Scientist: The target is a cytoplasmic protein from Oceanispirochaeta: MKKVIIFAFQGEPVCFAHAMLNVLNMDEKGYETGLIIEGSACSLIGALNEPSHPQHKLYSKIISKGLLAGVCRACCHQMGTLEEAEAQGLPLLSDMAGHPPMEPWISKGYEVITL

The starting nanobody, numbered sequentially along its chain, is: QVQLQESGGGLVQAGGSLRLSCAASRSISIFYSMNWYRQPPGMQRELVATITYDGSTDYADSVKGRFTISRDRARNTVYLQMNSLKPEDTGVYYCNAREVIRARGRSYDYWGQGTQVTVSS

Folding the sequences together gives this model.
């Protein structure tokens, strides 16, 4: 079983869309995979939750298929989106000084890709 | 948090029909599945119907052919159409929404407060 976890750091919408598309593609190919929202990408979660946003259906599909593995709590605080993340019920992670660590994925045999 | 609110329960004669609704405070497009459970008097809560994110459905054997689960994404609402009701269908009906995080092996359940269905003979 191929295992890939994608950490999306970039808040630029096109960059983030590719992170979501790659997670979906890998899932369709039978990978164990997931998405971690990090860095300035944490600024996007409010807009992505709006039904009129062009990437809303893609975002919802990631979540409904169970592919959203986490969102950085510290970065949401820094970006001003923490209340939005809590209201959405997103899986906020903070184990490494308020941030999601990469090491547990590596120890479980995942390739870690950052975008 | 997700809030779920059921409605449409009541008293109905055997052979009758009811439609239950469950309104969600968030987009229902984000849940892995939405489910209806029921708790008959003095019994444990049991799964009645499921609708999964891809639209596939599943039913308890006791309700197959009589009950239909459906959803309206625009209204963030899930329905349970209950036809040919029997006294055995009496109970409190609960709406449930399930989120999943596959890579972490975790799931979360959100529950409504329930709506009473009473089927008289």

All structures and changes in binding here are predictions, not measurements.

The first candidate swaps the binder's Y to N at position 53, in CDR2. How does it fare?

Colleague: It scores far below the starting design. Y53 rests against the target's S64 and K65, and with asparagine there is no reliable predicted complex. The short amide probably cannot cover the surface that the ring does.

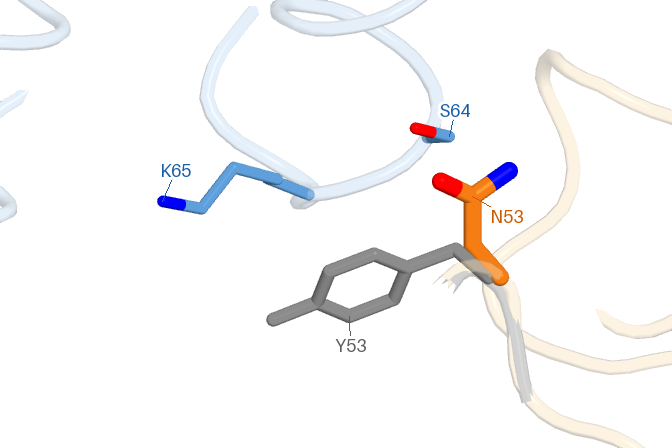
Y to N at position 53, overlaid on the earlier pose, with the old side chain gray, the new one orange and target S64 and K65 blue. Only one of the repeated predictions is pictured each time, with dashes for its possible hydrogen bonds; the text follows the consensus of the predictions, so the two can differ.

Scientist: What about S to D at position 29 and Y to S at 32, in CDR1, with R to F at 102, in CDR3?

Colleague: That ranks far lower than the start, with no dependable placement. S29 and Y32 only graze the target, but R102 forms a salt bridge with target D27 and hydrogen bonds to the backbone of K65 and G66. Phenylalanine cannot supply that charge, though the three swaps aren't separated here.

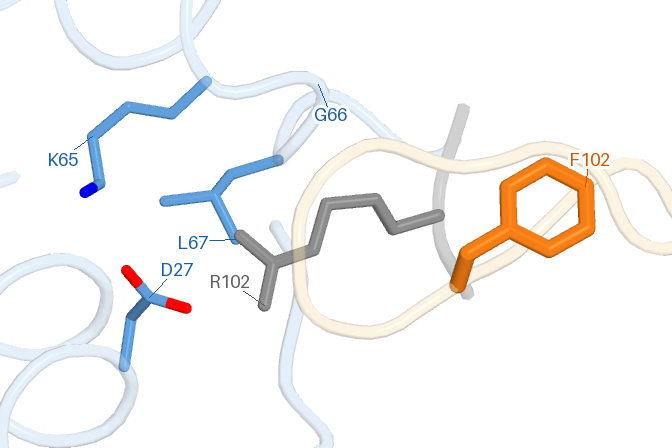
R to F at position 102, with target D27, K65, G66 and L67.

Scientist: And A to V at position 103, in CDR3?

Colleague: It scores far below the start. A103 sits against target W105, and the valine version has no convincing binding position. The branched side chain may be hard to fit in this version of the binder.

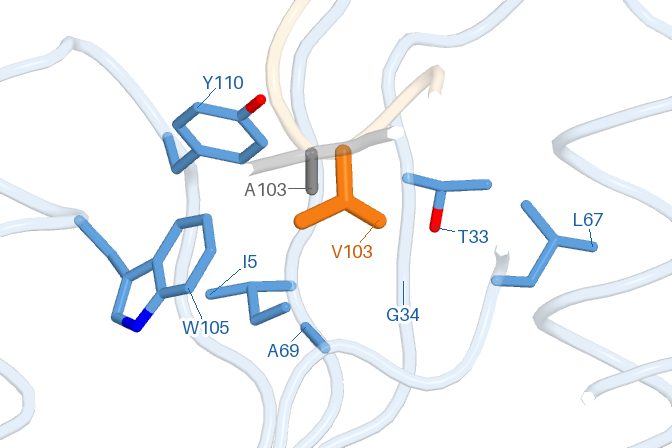
A to V at position 103, with target residues including T33, A69, W105 and Y110.

Scientist: What does S to D at position 29 do alone?

Colleague: The candidate ranks far lower than the start. S29 only brushes target S60 and S64, yet with aspartate the binder cannot be placed reliably. Such light contacts don't explain the drop.

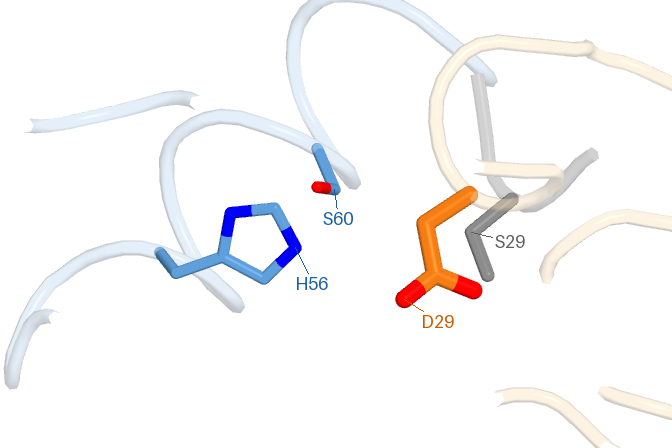
S to D at position 29, near target H56 and S60.

Scientist: How about E to Q at position 99, in CDR3?

Colleague: This scores above the start and becomes the running best. E99 hardly engages target I63, Q88 and G89, whereas Q99 hydrogen bonds to the backbone of G89. An amide can donate a hydrogen bond where a carboxylate cannot, which may be the benefit. The binder's R26 also gains a bond to the backbone of target A87.

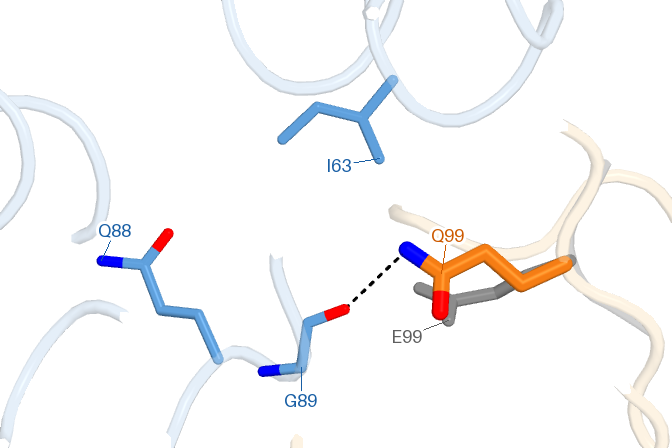
E to Q at position 99, with target I63, Q88 and G89.

Scientist: Keeping Q99, what of Y to I at position 53 with V to L at 100, in CDR3?

Colleague: The pair ranks far lower than the running best and yields no trustworthy complex. V100 only skims target I63 and G66. Losing the ring against target S64 and K65 is a plausible cause, as with asparagine, but leucine may contribute.

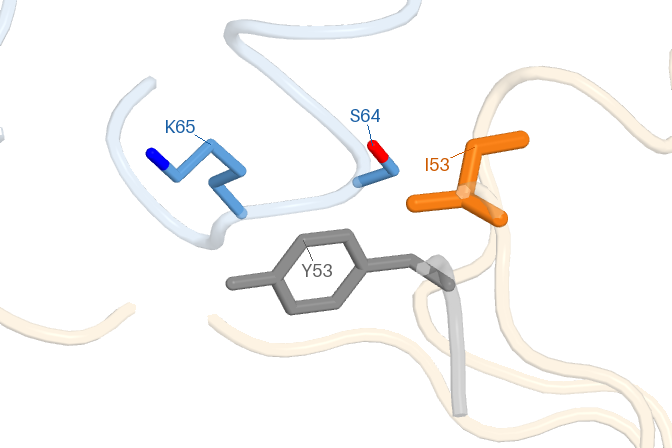
Y to I at position 53, beside target S64 and K65.

Scientist: Suppose S to D at position 29 comes with F to P at 31, also in CDR1?

Colleague: That scores far below the running best. Both original residues make only glancing contact near target S64, and the new arrangement is uncertain. Proline might distort the loop, but its effect can't be separated from the aspartate's.

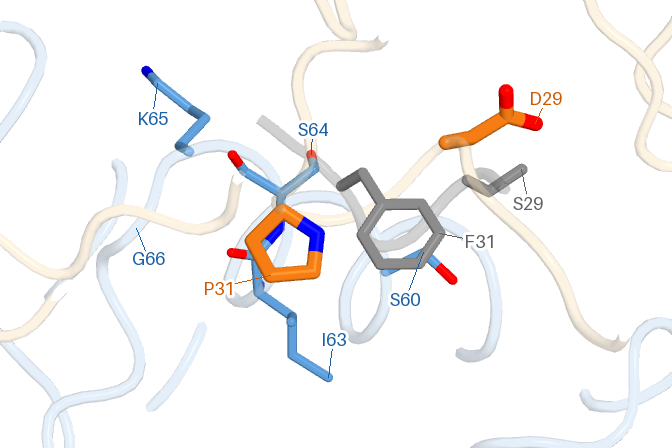
F to P at position 31 and S to D at 29, overlaid on the earlier pose, near target S60 and I63 to G66.

Scientist: And S to D at position 29 with R to Y at 104, in CDR3?

Colleague: It ranks higher, so both swaps join Q99 in the running best. Y104 keeps the arginine's packing against target A69 and W105 and adds a hydrogen bond to the A69 backbone, although the binder's I101 loses its contact with A69. D29 merely brushes target H56, S60 and S64. An aromatic ring may suit the nonpolar patch, but no candidate tests Y104 alone.

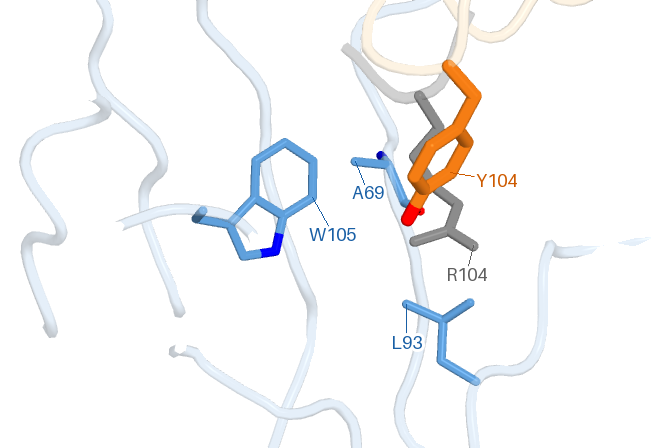
R to Y at position 104, with target A69, L93 and W105.

Scientist: What happens with Y to G at position 32?

Colleague: It scores far below the running best, without a credible docked structure. Y32 scarcely meets target S64, so lost contact explains little. Glycine may leave CDR1 too flexible.

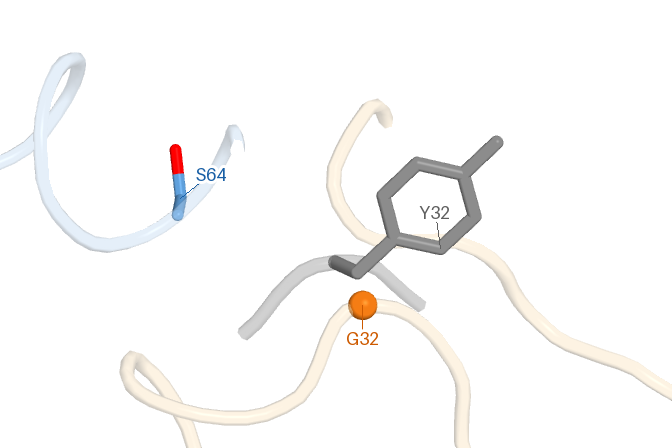
Y to G at position 32, beside target S64.

Scientist: Then Y to F at position 53, plus A to R at 103?

Colleague: This candidate ranks far lower, and its placement is unreliable. The ring against target S64 and K65 loses its hydroxyl, while a long, charged side chain replaces the methyl against target W105. Crowding at 103 seems plausible, but either swap could be responsible.

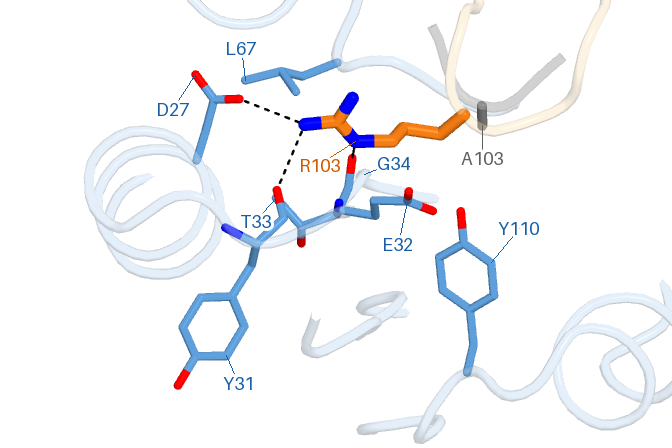
A to R at position 103, with target residues including D27, E32, T33 and Y110.

Scientist: How does V to T at position 100 compare?

Colleague: It scores below the running best. There V100 lies against target G66, while threonine only grazes I63 and G66. The two are similar in shape, so this spot seems to prefer a methyl to a hydroxyl.

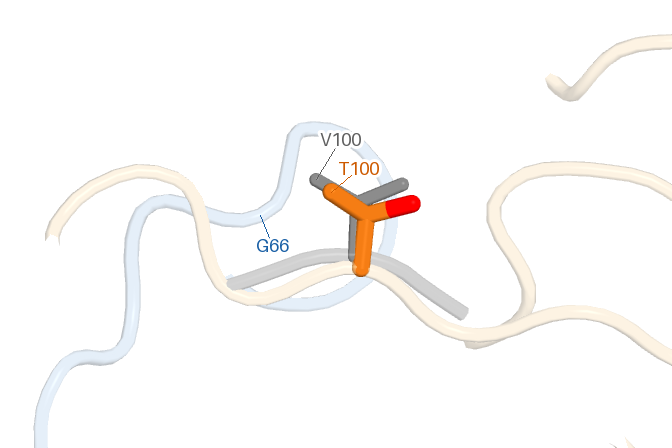
V to T at position 100, beside target G66.

Scientist: What about R to P at position 26, in CDR1, with R to S at 102 and A to K at 103?

Colleague: Together they rank far lower, and no reliable complex emerges. The swaps remove the arginine bonded to the backbone of target Q88 and the one paired with target D27, and put a charge where alanine meets target W105. Any of these could hurt.

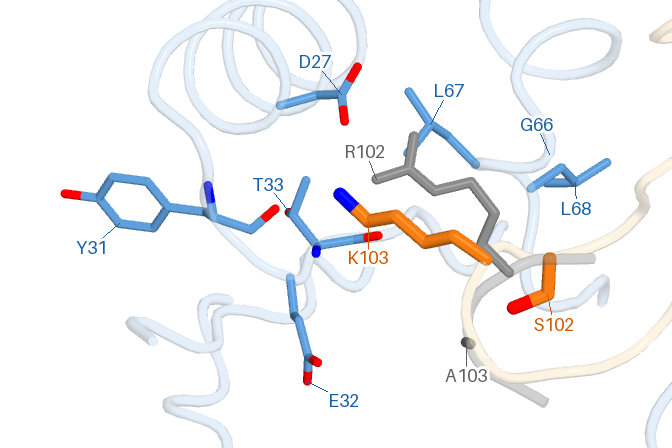
R to S at position 102 and A to K at 103, overlaid on the earlier pose, with target residues including D27, T33 and G66.

Scientist: Take I to W at position 30 and Y to N at 32, in CDR1, with I to M at 101, in CDR3.

Colleague: That scores below the running best. I30 rests on target I63, while W30 spreads across N49, Y59, S60, I63 and Q88 and hydrogen bonds to S60. N32 and Q99 gain bonds to the target backbone at S64 and I63 respectively, and M101 keeps the contact with target P91. The added contacts don't account for the decline.

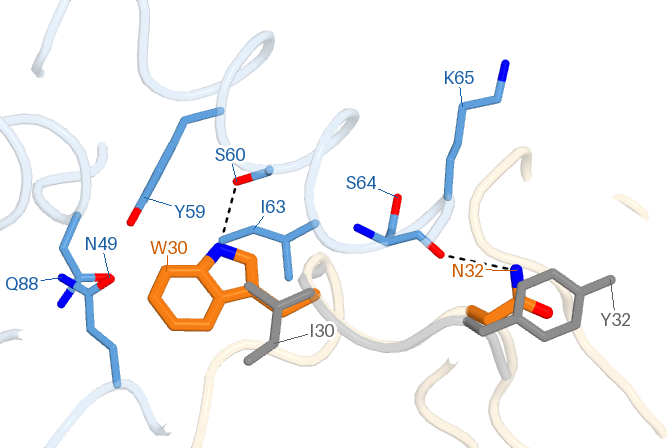
I to W at position 30 and Y to N at 32, with target residues including Y59, S60, I63 and S64.

Scientist: And Y to T at position 32, by itself?

Colleague: It ranks lower. T32 bonds to the backbone of target S64, which tyrosine hardly reaches, and Q99 to that of target I63. However, R26 loses its packing against target Q88, and V100 against target G66. Those losses may outweigh the new bonds.

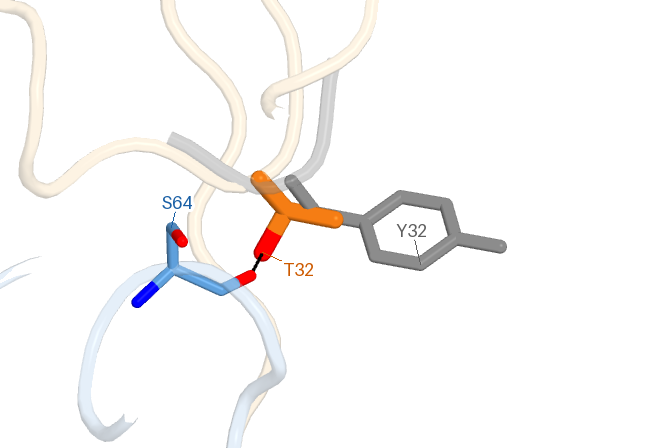
Y to T at position 32, beside target S64.

Scientist: What of Y to H at position 32, A to V at 103 and R to L at 106, in CDR3?

Colleague: This scores far above the running best and replaces it, with all three swaps carried forward. H32 hydrogen bonds to the backbone of target S64. V103 extends alanine's contact with target W105 to T33, A69 and Y110, apparently filling a largely nonpolar site. Neither residue at 106 holds a lasting contact. Elsewhere, R26 trades packing on target Q88 for packing and a salt bridge with E84, the binder's Q1 gains a backbone bond with target E86, and V100 loses its packing against target G66.

Scientist: How does that square with valine alone at 103?

Colleague: Its effect seems to depend on the surrounding sequence, which now differs at several positions. No single swap can take the credit.

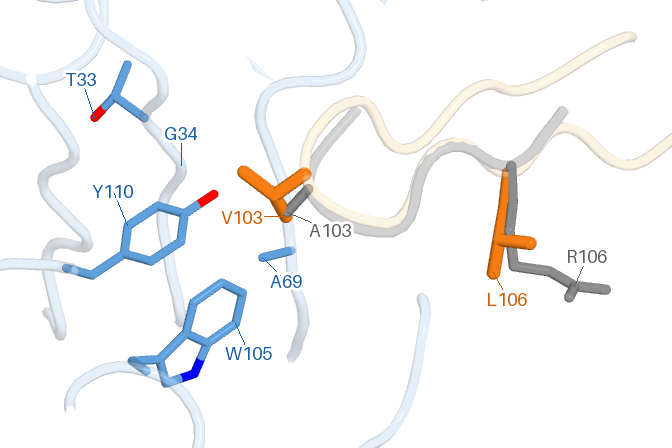
A to V at position 103 and R to L at 106, with target T33, G34, A69, W105 and Y110.

Scientist: From there, how about S to N at position 27, in CDR1, with H back to Y at 32?

Colleague: The result ranks far lower. The backbone bond from S27 to target N49 gives way to one from N27 to H56, and Y32 gives up the bond to target S64. The binder also loses D29's bond to target H56, Q1's to E86 and R26's packing on E84. CDR1 may be shifting as a whole, through either swap.

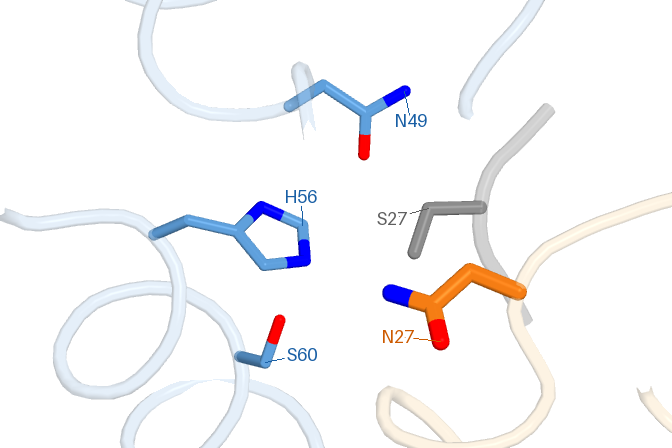
S to N at position 27, with target N49, H56 and S60.

Scientist: What does I to F at position 30 give?

Colleague: A candidate that scores below the running best. I30 now nestles among target Y59, S60, I63 and Q88, with a backbone bond to S64. F30 reaches N49 and H56 but loses Q88 and that bond, while R26 shifts from target E84 and A87 to Q88, breaking its salt bridge. The ring is probably too bulky, which would also fit the tryptophan candidate.

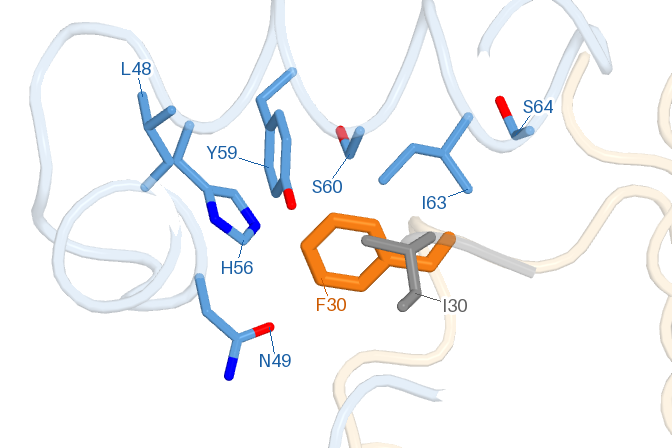
I to F at position 30, with target residues including N49, H56, Y59, S60 and I63.

Scientist: And R to L at position 26?

Colleague: It ranks lower. R26 lies against target E84 and A87 and pairs with the charge of E84, whereas leucine only leans on Q88. Also gone are Q1's bond to target E86, S27's to N49 and I30's contact with Y59, suggesting that arginine helps anchor this edge.

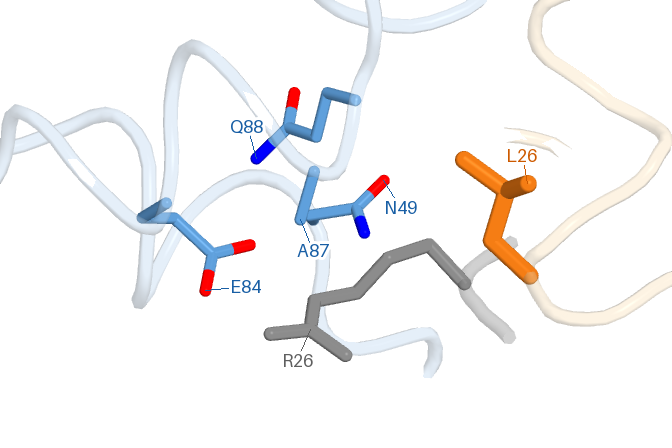
R to L at position 26, with target N49, E84, A87 and Q88.

Scientist: How about Y to D at position 108, in CDR3?

Colleague: That scores far below the running best. Y108 only skims target G89 and P91, and aspartate makes no lasting contact. Q1's bond to target E86 and R26's hold on E84 disappear too, so the tyrosine may support the binder's orientation indirectly.

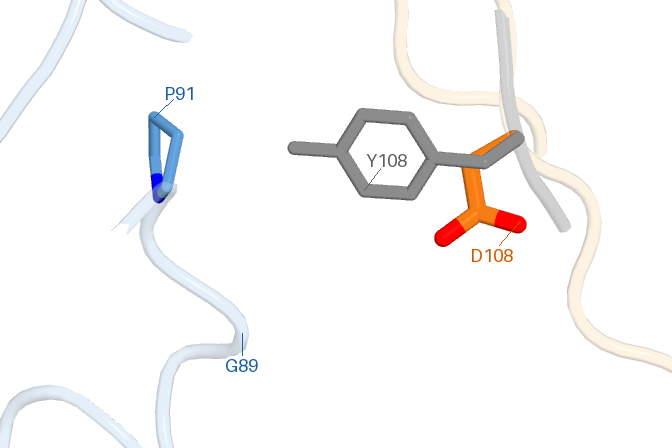
Y to D at position 108, near target G89 and P91.

Scientist: Which design is best overall?

Colleague: The one carrying D29, H32, Q99, V103, Y104 and L106. It ranks far higher than the start, and its interface is predicted with confidence: QVQLQESGGGLVQAGGSLRLSCAASRSIDIFHSMNWYRQPPGMQRELVATITYDGSTDYADSVKGRFTISRDRARNTVYLQMNSLKPEDTGVYYCNARQVIRVYGLSYDYWGQGTQVTVSS

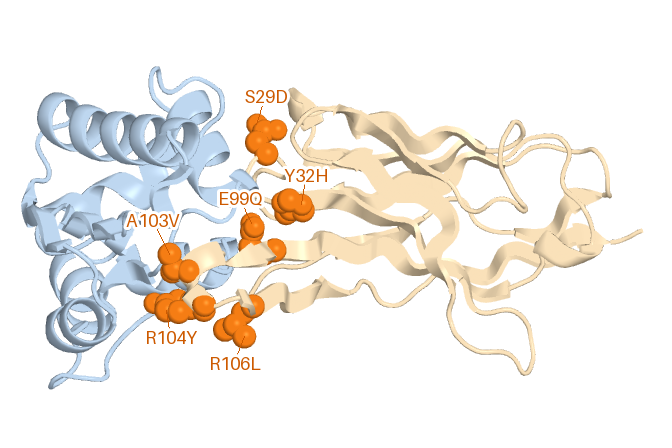
The final complex, with the target pale blue, the binder pale orange and side chains that differ from the start as orange spheres.

Scientist: So what does this target want from a binder?

Colleague: The predictions favor arginines at 26 and 102, paired with target E84 and D27. They favor compact nonpolar side chains for packing: I30 against target Y59 and I63, I101 on P91 and, in the final sequence context, V103 by A69 and W105. Tyrosine suits position 53, over target S64 and K65, and position 104, where it both packs and bonds to the target backbone. H32 supplies another bond to that backbone, and neutral glutamine is preferred to glutamate at 99, where it ends up against target I63.

They disfavor large rings at 30, leucine at 26, glycine or threonine at 32, asparagine at 53, threonine at 100 and aspartate at 108. Long, charged residues at 103 also look risky, though they appear only alongside other swaps. Extra contacts alone don't ensure better predicted binding, and even a residue that hardly meets the target can be costly to replace.